# Substitutions in a minibinder for a bacterial DUF91 domain-containing protein

Target sequence: MFKLIYIDETGRDGVEYPTDIGYIDILAVDEEGNFVVFELKVSRGADRALGQILRYMGWVRKNIAKGRKVKGVIVAKNVDKRLEYAASMIPQVSLFEYKLDFKIKEVSLEE

Starting binder: NEKLEKLMLKLVIMLILIGASMGIEVEFDVSDDMDKESMIKMAEEKLDIPKKFVDSVKDKKIPEQIKQNLKHAEKYLEKLKKQ

In silico complex, binder last:
Amino acid sequence: MFKLIYIDETGRDGVEYPTDIGYIDILAVDEEGNFVVFELKVSRGADRALGQILRYMGWVRKNIAKGRKVKGVIVAKNVDKRLEYAASMIPQVSLFEYKLDFKIKEVSLEE
Amino acid sequence: NEKLEKLMLKLVIMLILIGASMGIEVEFDVSDDMDKESMIKMAEEKLDIPKKFVDSVKDKKIPEQIKQNLKHAEKYLEKLKKQ
């Protein structure tokens, strides 16, 4: 499993990647060439996190992906049931909870 | 201090992604009460692992994108120190 932080044609990388609708926290490319949008939430606002990542995923799909798939990864400090229920309806979005000890656990791996 | 925590989380994820692209596992162990200076020192130590790996490869088989990502992580760490 290898993911690279995106680098665009001008040499700008995918950290705090600018769009006309805001900044994407992290934009990466997986080993199959598909885009992965990361949305990082350190505070509450679970319902807003999903809307935010979907807008960025839509932007990437229209402006960068050129037919490649776009996935979303929400990394949140506190995951409540509202976010879990909402994210479960969107297969392209994965939800990760981080603990204050910064151990990040990936629940499902592709290889 | 949500700004600092988010900056640290971005750096952690950047380092995990950079390490994974090189086959290196990077792990962080940060407590809730760790002060800013301790978090910065941990990030410096974790950034040093992939840096030393890149320096040790004489035939330069490391893709340029990985090297660019690593340089950006260094600059981001410097930004974090100035907070």

All structures and effects on binding here are computational predictions, not measurements.

## Helix 1 and the start of helix 3

The first candidate makes E5D and A20I in binder helix 1. E5 packs against the target's V42, forms a salt bridge with K77 and hydrogen-bonds to Y98, while A20 grazes the target's M1 and F2. If the binder takes on both, its engagement will likely be impaired. No reliable pose emerges. Aspartate may be too short for those partners, though either substitution could be responsible.

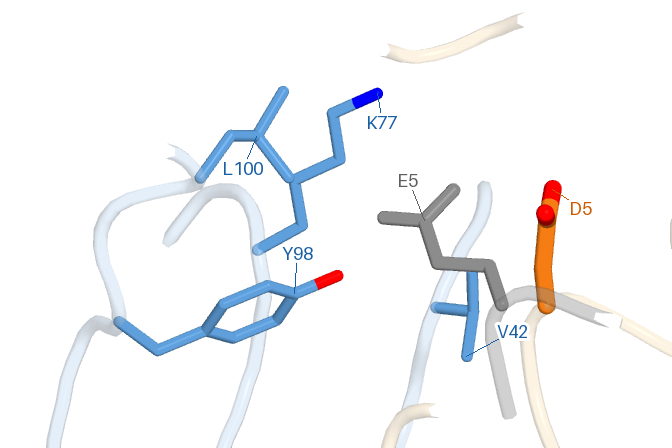
E5D beside the target's V42, K77 and Y98, with the old side chain gray, the new orange and target residues blue. Here and below, any dashes link polar atoms that lie close in one sampled model; the text follows the consensus of the predictions, so the two can differ.

Q65E and Q68E replace helix 3 glutamines that rest on the target's I7. Together they give a predicted affinity that is conserved, so the incumbent, the best design so far, stays. E68 still meets I7 and E65 shifts to the target's L4, suggesting that similar length can preserve packing despite the charge.

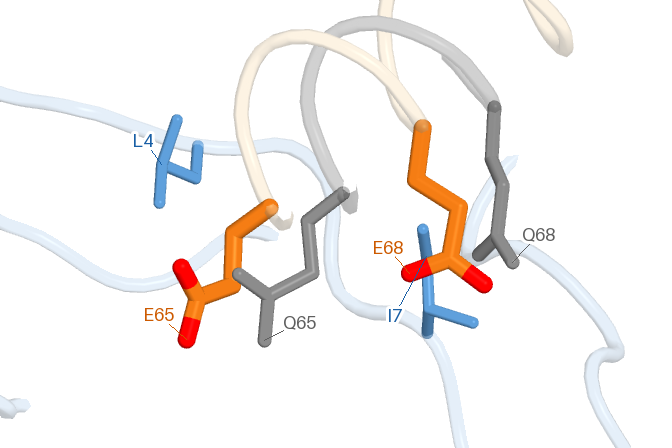
Q65E and Q68E with the target's L4 and I7.

S21M and Q68Y enlarge residues that touch the target's L4 and I7, respectively. Modelled binding goes down, and the pair is dropped. Without a trustworthy pose, crowding at either site is only a guess.

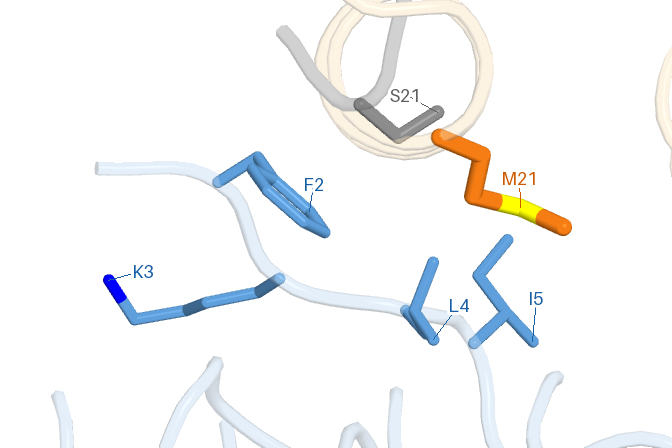
S21M with the target's F2, K3, L4 and I5.

S21A changes the serine against the target's L4, while V30I changes a loop residue whose backbone hydrogen-bonds to the target's D101. The predicted effect is favorable, and this becomes the incumbent. A21 packs on the target's F2 and L4, and I30 adds L100 while keeping the backbone bond. Better nonpolar packing at either site could explain the gain.

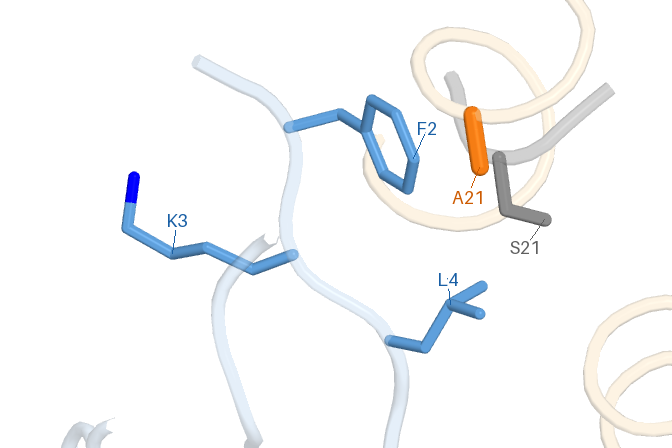
S21A with the target's F2, K3 and L4.

Q65S shortens a residue that now only brushes the target's L4. The computed verdict is a worse binder. Serine skims the target's L4 and I7, so contacts explain little, but it may support the helix less well than glutamine or glutamate.

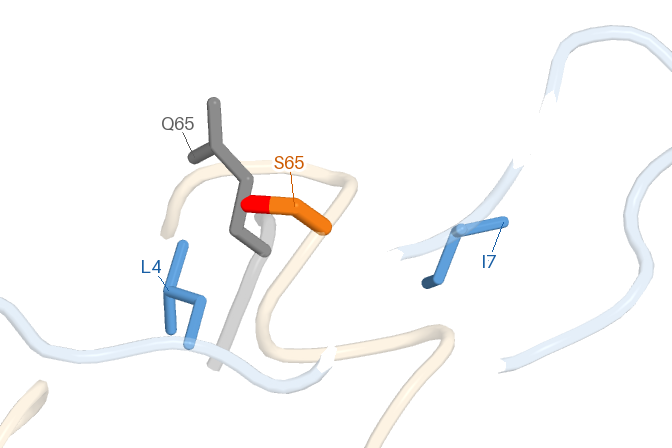
Q65S with the target's L4 and I7.

Next, L17A trims a leucine lying on the target's K3 and F38, and Q65P revisits the light contact with L4. Predicted binding worsens sharply, leaving no dependable pose. Lost hydrophobic bulk and a proline-distorted helix are both plausible causes.

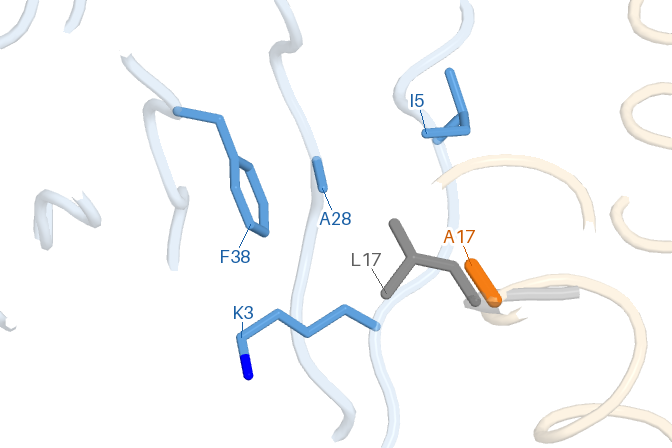
L17A with the target's K3, I5, A28 and F38.

K10P replaces a lysine that forms salt bridges with the target's E16 and D25 and packs on I26 and L40. It comes with F28W, at a loop position lacking steady target contact. With these, engagement will likely be severely impaired. No credible pose is found. Proline removes the charge and may kink helix 1, although tryptophan could also contribute.

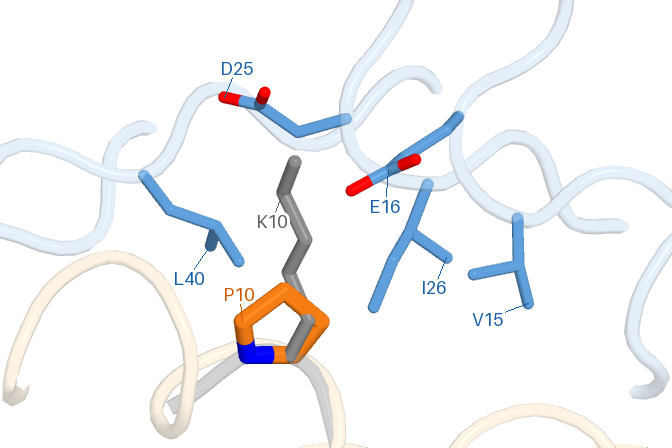
K10P with the target's E16, D25, I26 and L40.

## Helix 3 and the loop after helix 1

The binder's N69 packs on the target's L4 and I5 and hydrogen-bonds to the I5 backbone. Introduced alone, N69F gives a predicted affinity that is compromised. The ring keeps only I5, and the binder's A21 and I66 also lose the target's L4. An aromatic group may be too bulky here.

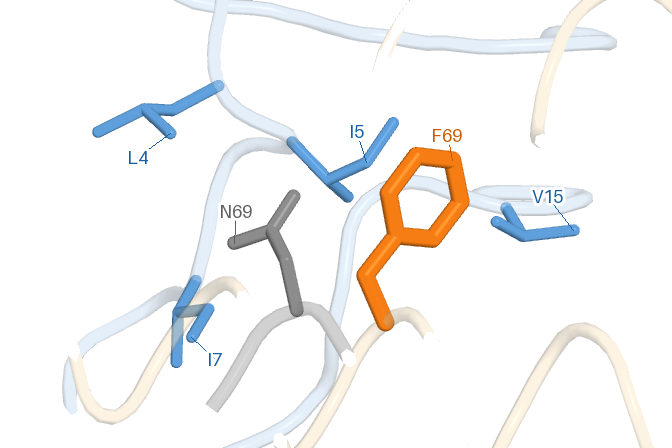
N69F with the target's L4, I5, I7 and V15.

S31T changes a loop residue that grazes the target's D101. Its companion, H72I, replaces a histidine that packs on the target's I7 and D13 and hydrogen-bonds to D13. Modelled binding goes up substantially, making this the incumbent. I72 loses the hydrogen bond but adds the target's I5, the binder's K75 gains a salt bridge with D13, and T31 brushes the target's L100 and D101. Isoleucine plausibly suits the hydrophobic patch, though its share of the gain cannot be separated from threonine's.

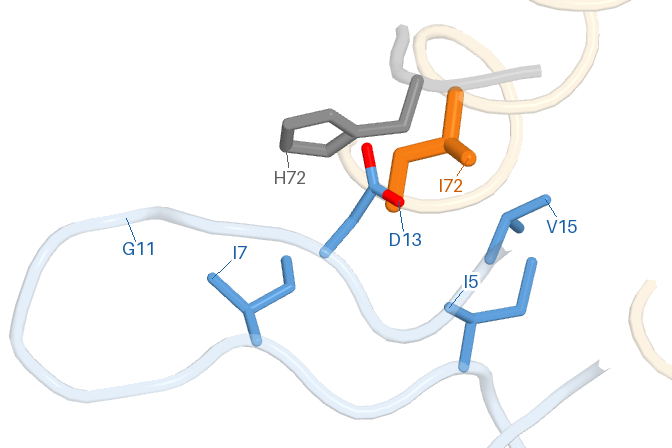
H72I with the target's I5, I7, D13 and V15.

L7F and I30P alter residues that only skim the target, L7 at E16 and I30 now at L100 and D101. The predicted effect is neutral, and the incumbent stays. F7 has no steady contact, while P30 packs on the target's L100 and makes the backbone bond to D101. The loop seems to accommodate proline.

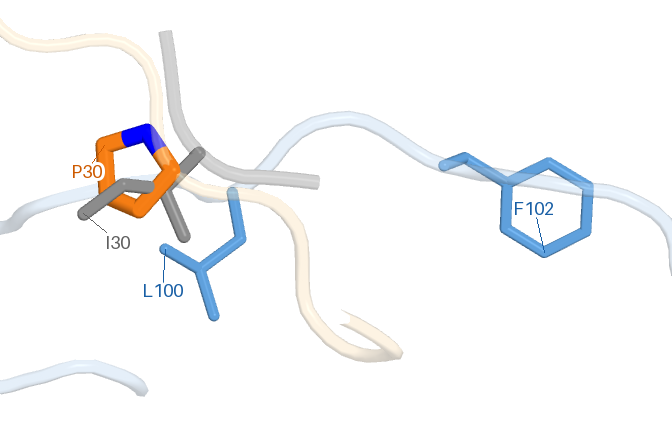
I30P with the target's L100 and F102.

## Contacts around the target's L4 and K77

E5D returns, this time with A21L. E5 engages the target's V42, K77 and Y98, and A21 sits on F2 and L4. The prediction is a much worse binder. Of those partners, D5 keeps only V42 and L21 only F2. Too little reach at one position and too much bulk at the other may both matter.

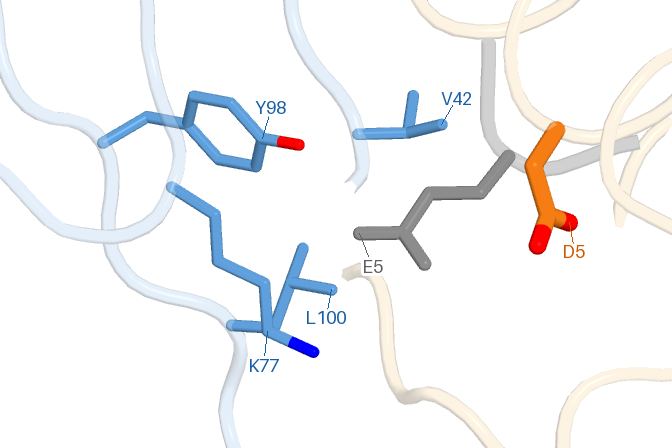
E5D with the target's V42, K77, Y98 and L100.

I30V restores valine at the light contact with the target's L100 and D101, while N69Y replaces the asparagine at its L4 and I5. Computed binding worsens greatly. V30 packs on L100 and bonds to the D101 backbone, and Y69 keeps the I5 backbone bond and adds the target's I7. However, the binder's I13 and L17 lose the target's F38. As with phenylalanine, the ring may displace neighboring contacts, though it is not tested alone.

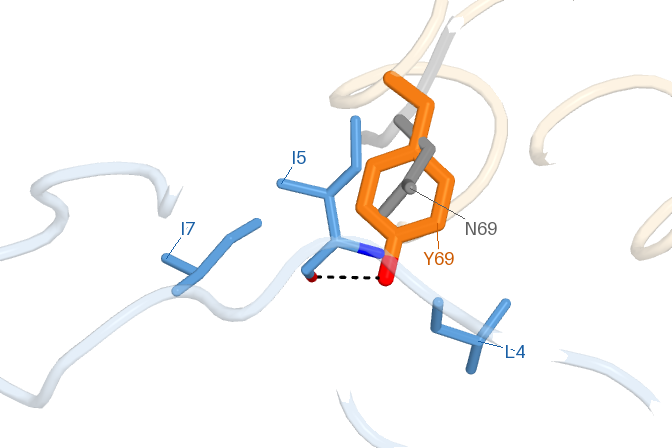
N69Y with the target's L4, I5 and I7.

A21E changes just the alanine against the target's F2 and L4. If the binder adopts it, engagement will likely be badly impaired. Glutamate touches both residues, but the binder's I66 loses L4. A larger, charged group probably fits this nonpolar spot poorly, consistent with the losses in candidates carrying methionine or leucine here.

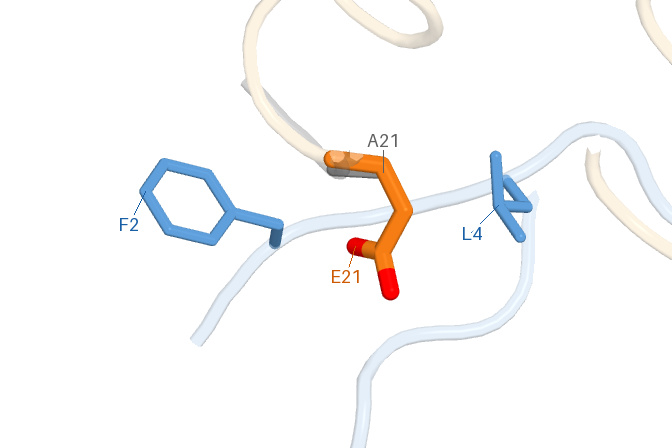
A21E with the target's F2 and L4.

## The end of helix 3 and positions off the interface

The binder's K79 forms a salt bridge with the target's E16. K79R gives a predicted affinity that is essentially unchanged, and it is not kept. Arginine makes the same bridge, so either positive side chain seems to serve.

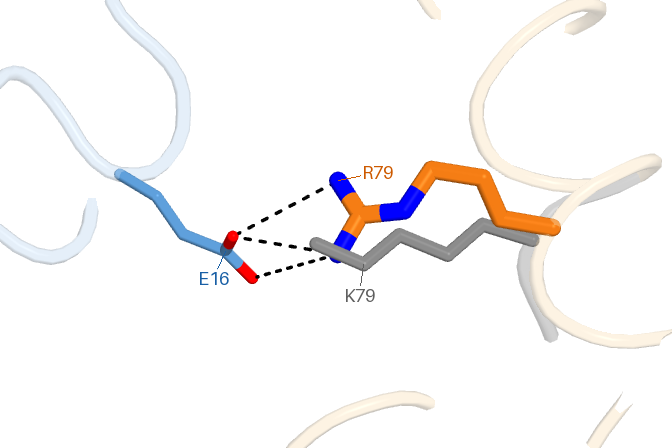
K79R with the target's E16.

Y76Q replaces a tyrosine that packs on the target's V15. Modelled binding goes up, and the candidate becomes the incumbent. Glutamine only grazes V15, so the contacts do not explain the improvement.

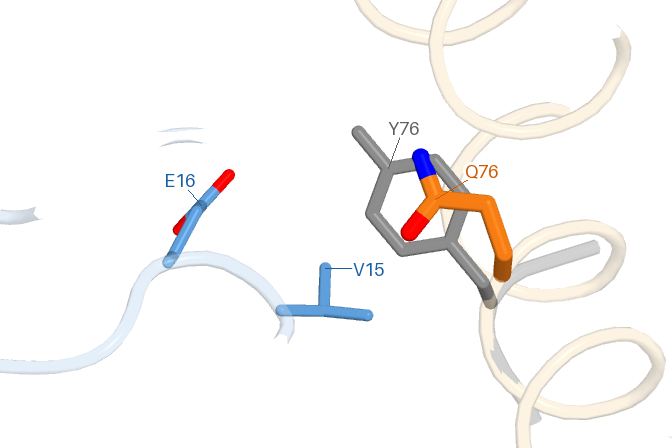
Y76Q with the target's V15 and E16.

M39I in helix 2 and I62L in a loop change binder residues with no steady target contact. Their predicted effect is detrimental, and both are dropped. Neither new residue gains a lasting contact, but the binder's K6 loses its hydrogen bond to the target's L40 backbone. Altered packing within the binder may shift helix 1.

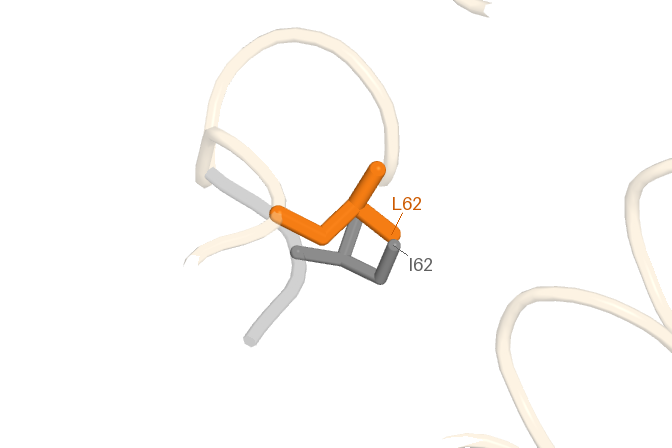
I62L, with no target residue close enough to draw.

## What this target wants

The best design carries S21A, V30I, S31T, H72I and Y76Q. It has a confidently modelled interface and is predicted to bind far better than the start.

Final binder: NEKLEKLMLKLVIMLILIGAAMGIEVEFDITDDMDKESMIKMAEEKLDIPKKFVDSVKDKKIPEQIKQNLKIAEKQLEKLKKQ

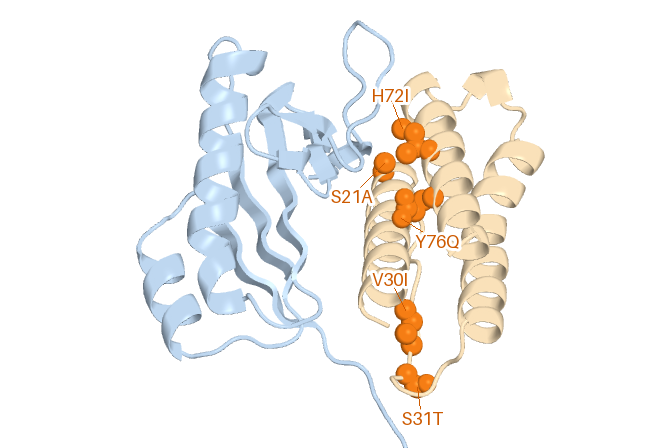
The final complex, with the target pale blue, the binder pale orange and side chains that differ from the start as orange spheres.

The predictions favor a hydrophobic face on binder helix 1, with L9, I13, M14 and L17 covering the target's I5, I26, F38, L40 and Y98. Charges flank it: the binder's E5 reaches the target's K77, and K6 and K10 meet its acidic patch at D25 and E16. Support for these comes from modelled contacts and paired substitutions.

Near the target's F2, L4 and I5, the predictions favor a small nonpolar residue at binder position 21 and asparagine at 69. Further along helix 3, they favor isoleucine at 72, introduced alongside T31, and glutamine over tyrosine at 76. The binder's K75 pairs with the target's D13, and the loop at 30 to 32 lies along the target's L100 and D101.

Binder positions 7, 30 and 79 appear more forgiving. The predictions argue against bulk or negative charge at 21, aromatic rings at 69, serine at 65 and, less directly, a shortened side chain at 5 or 17 or proline in the contacting helices.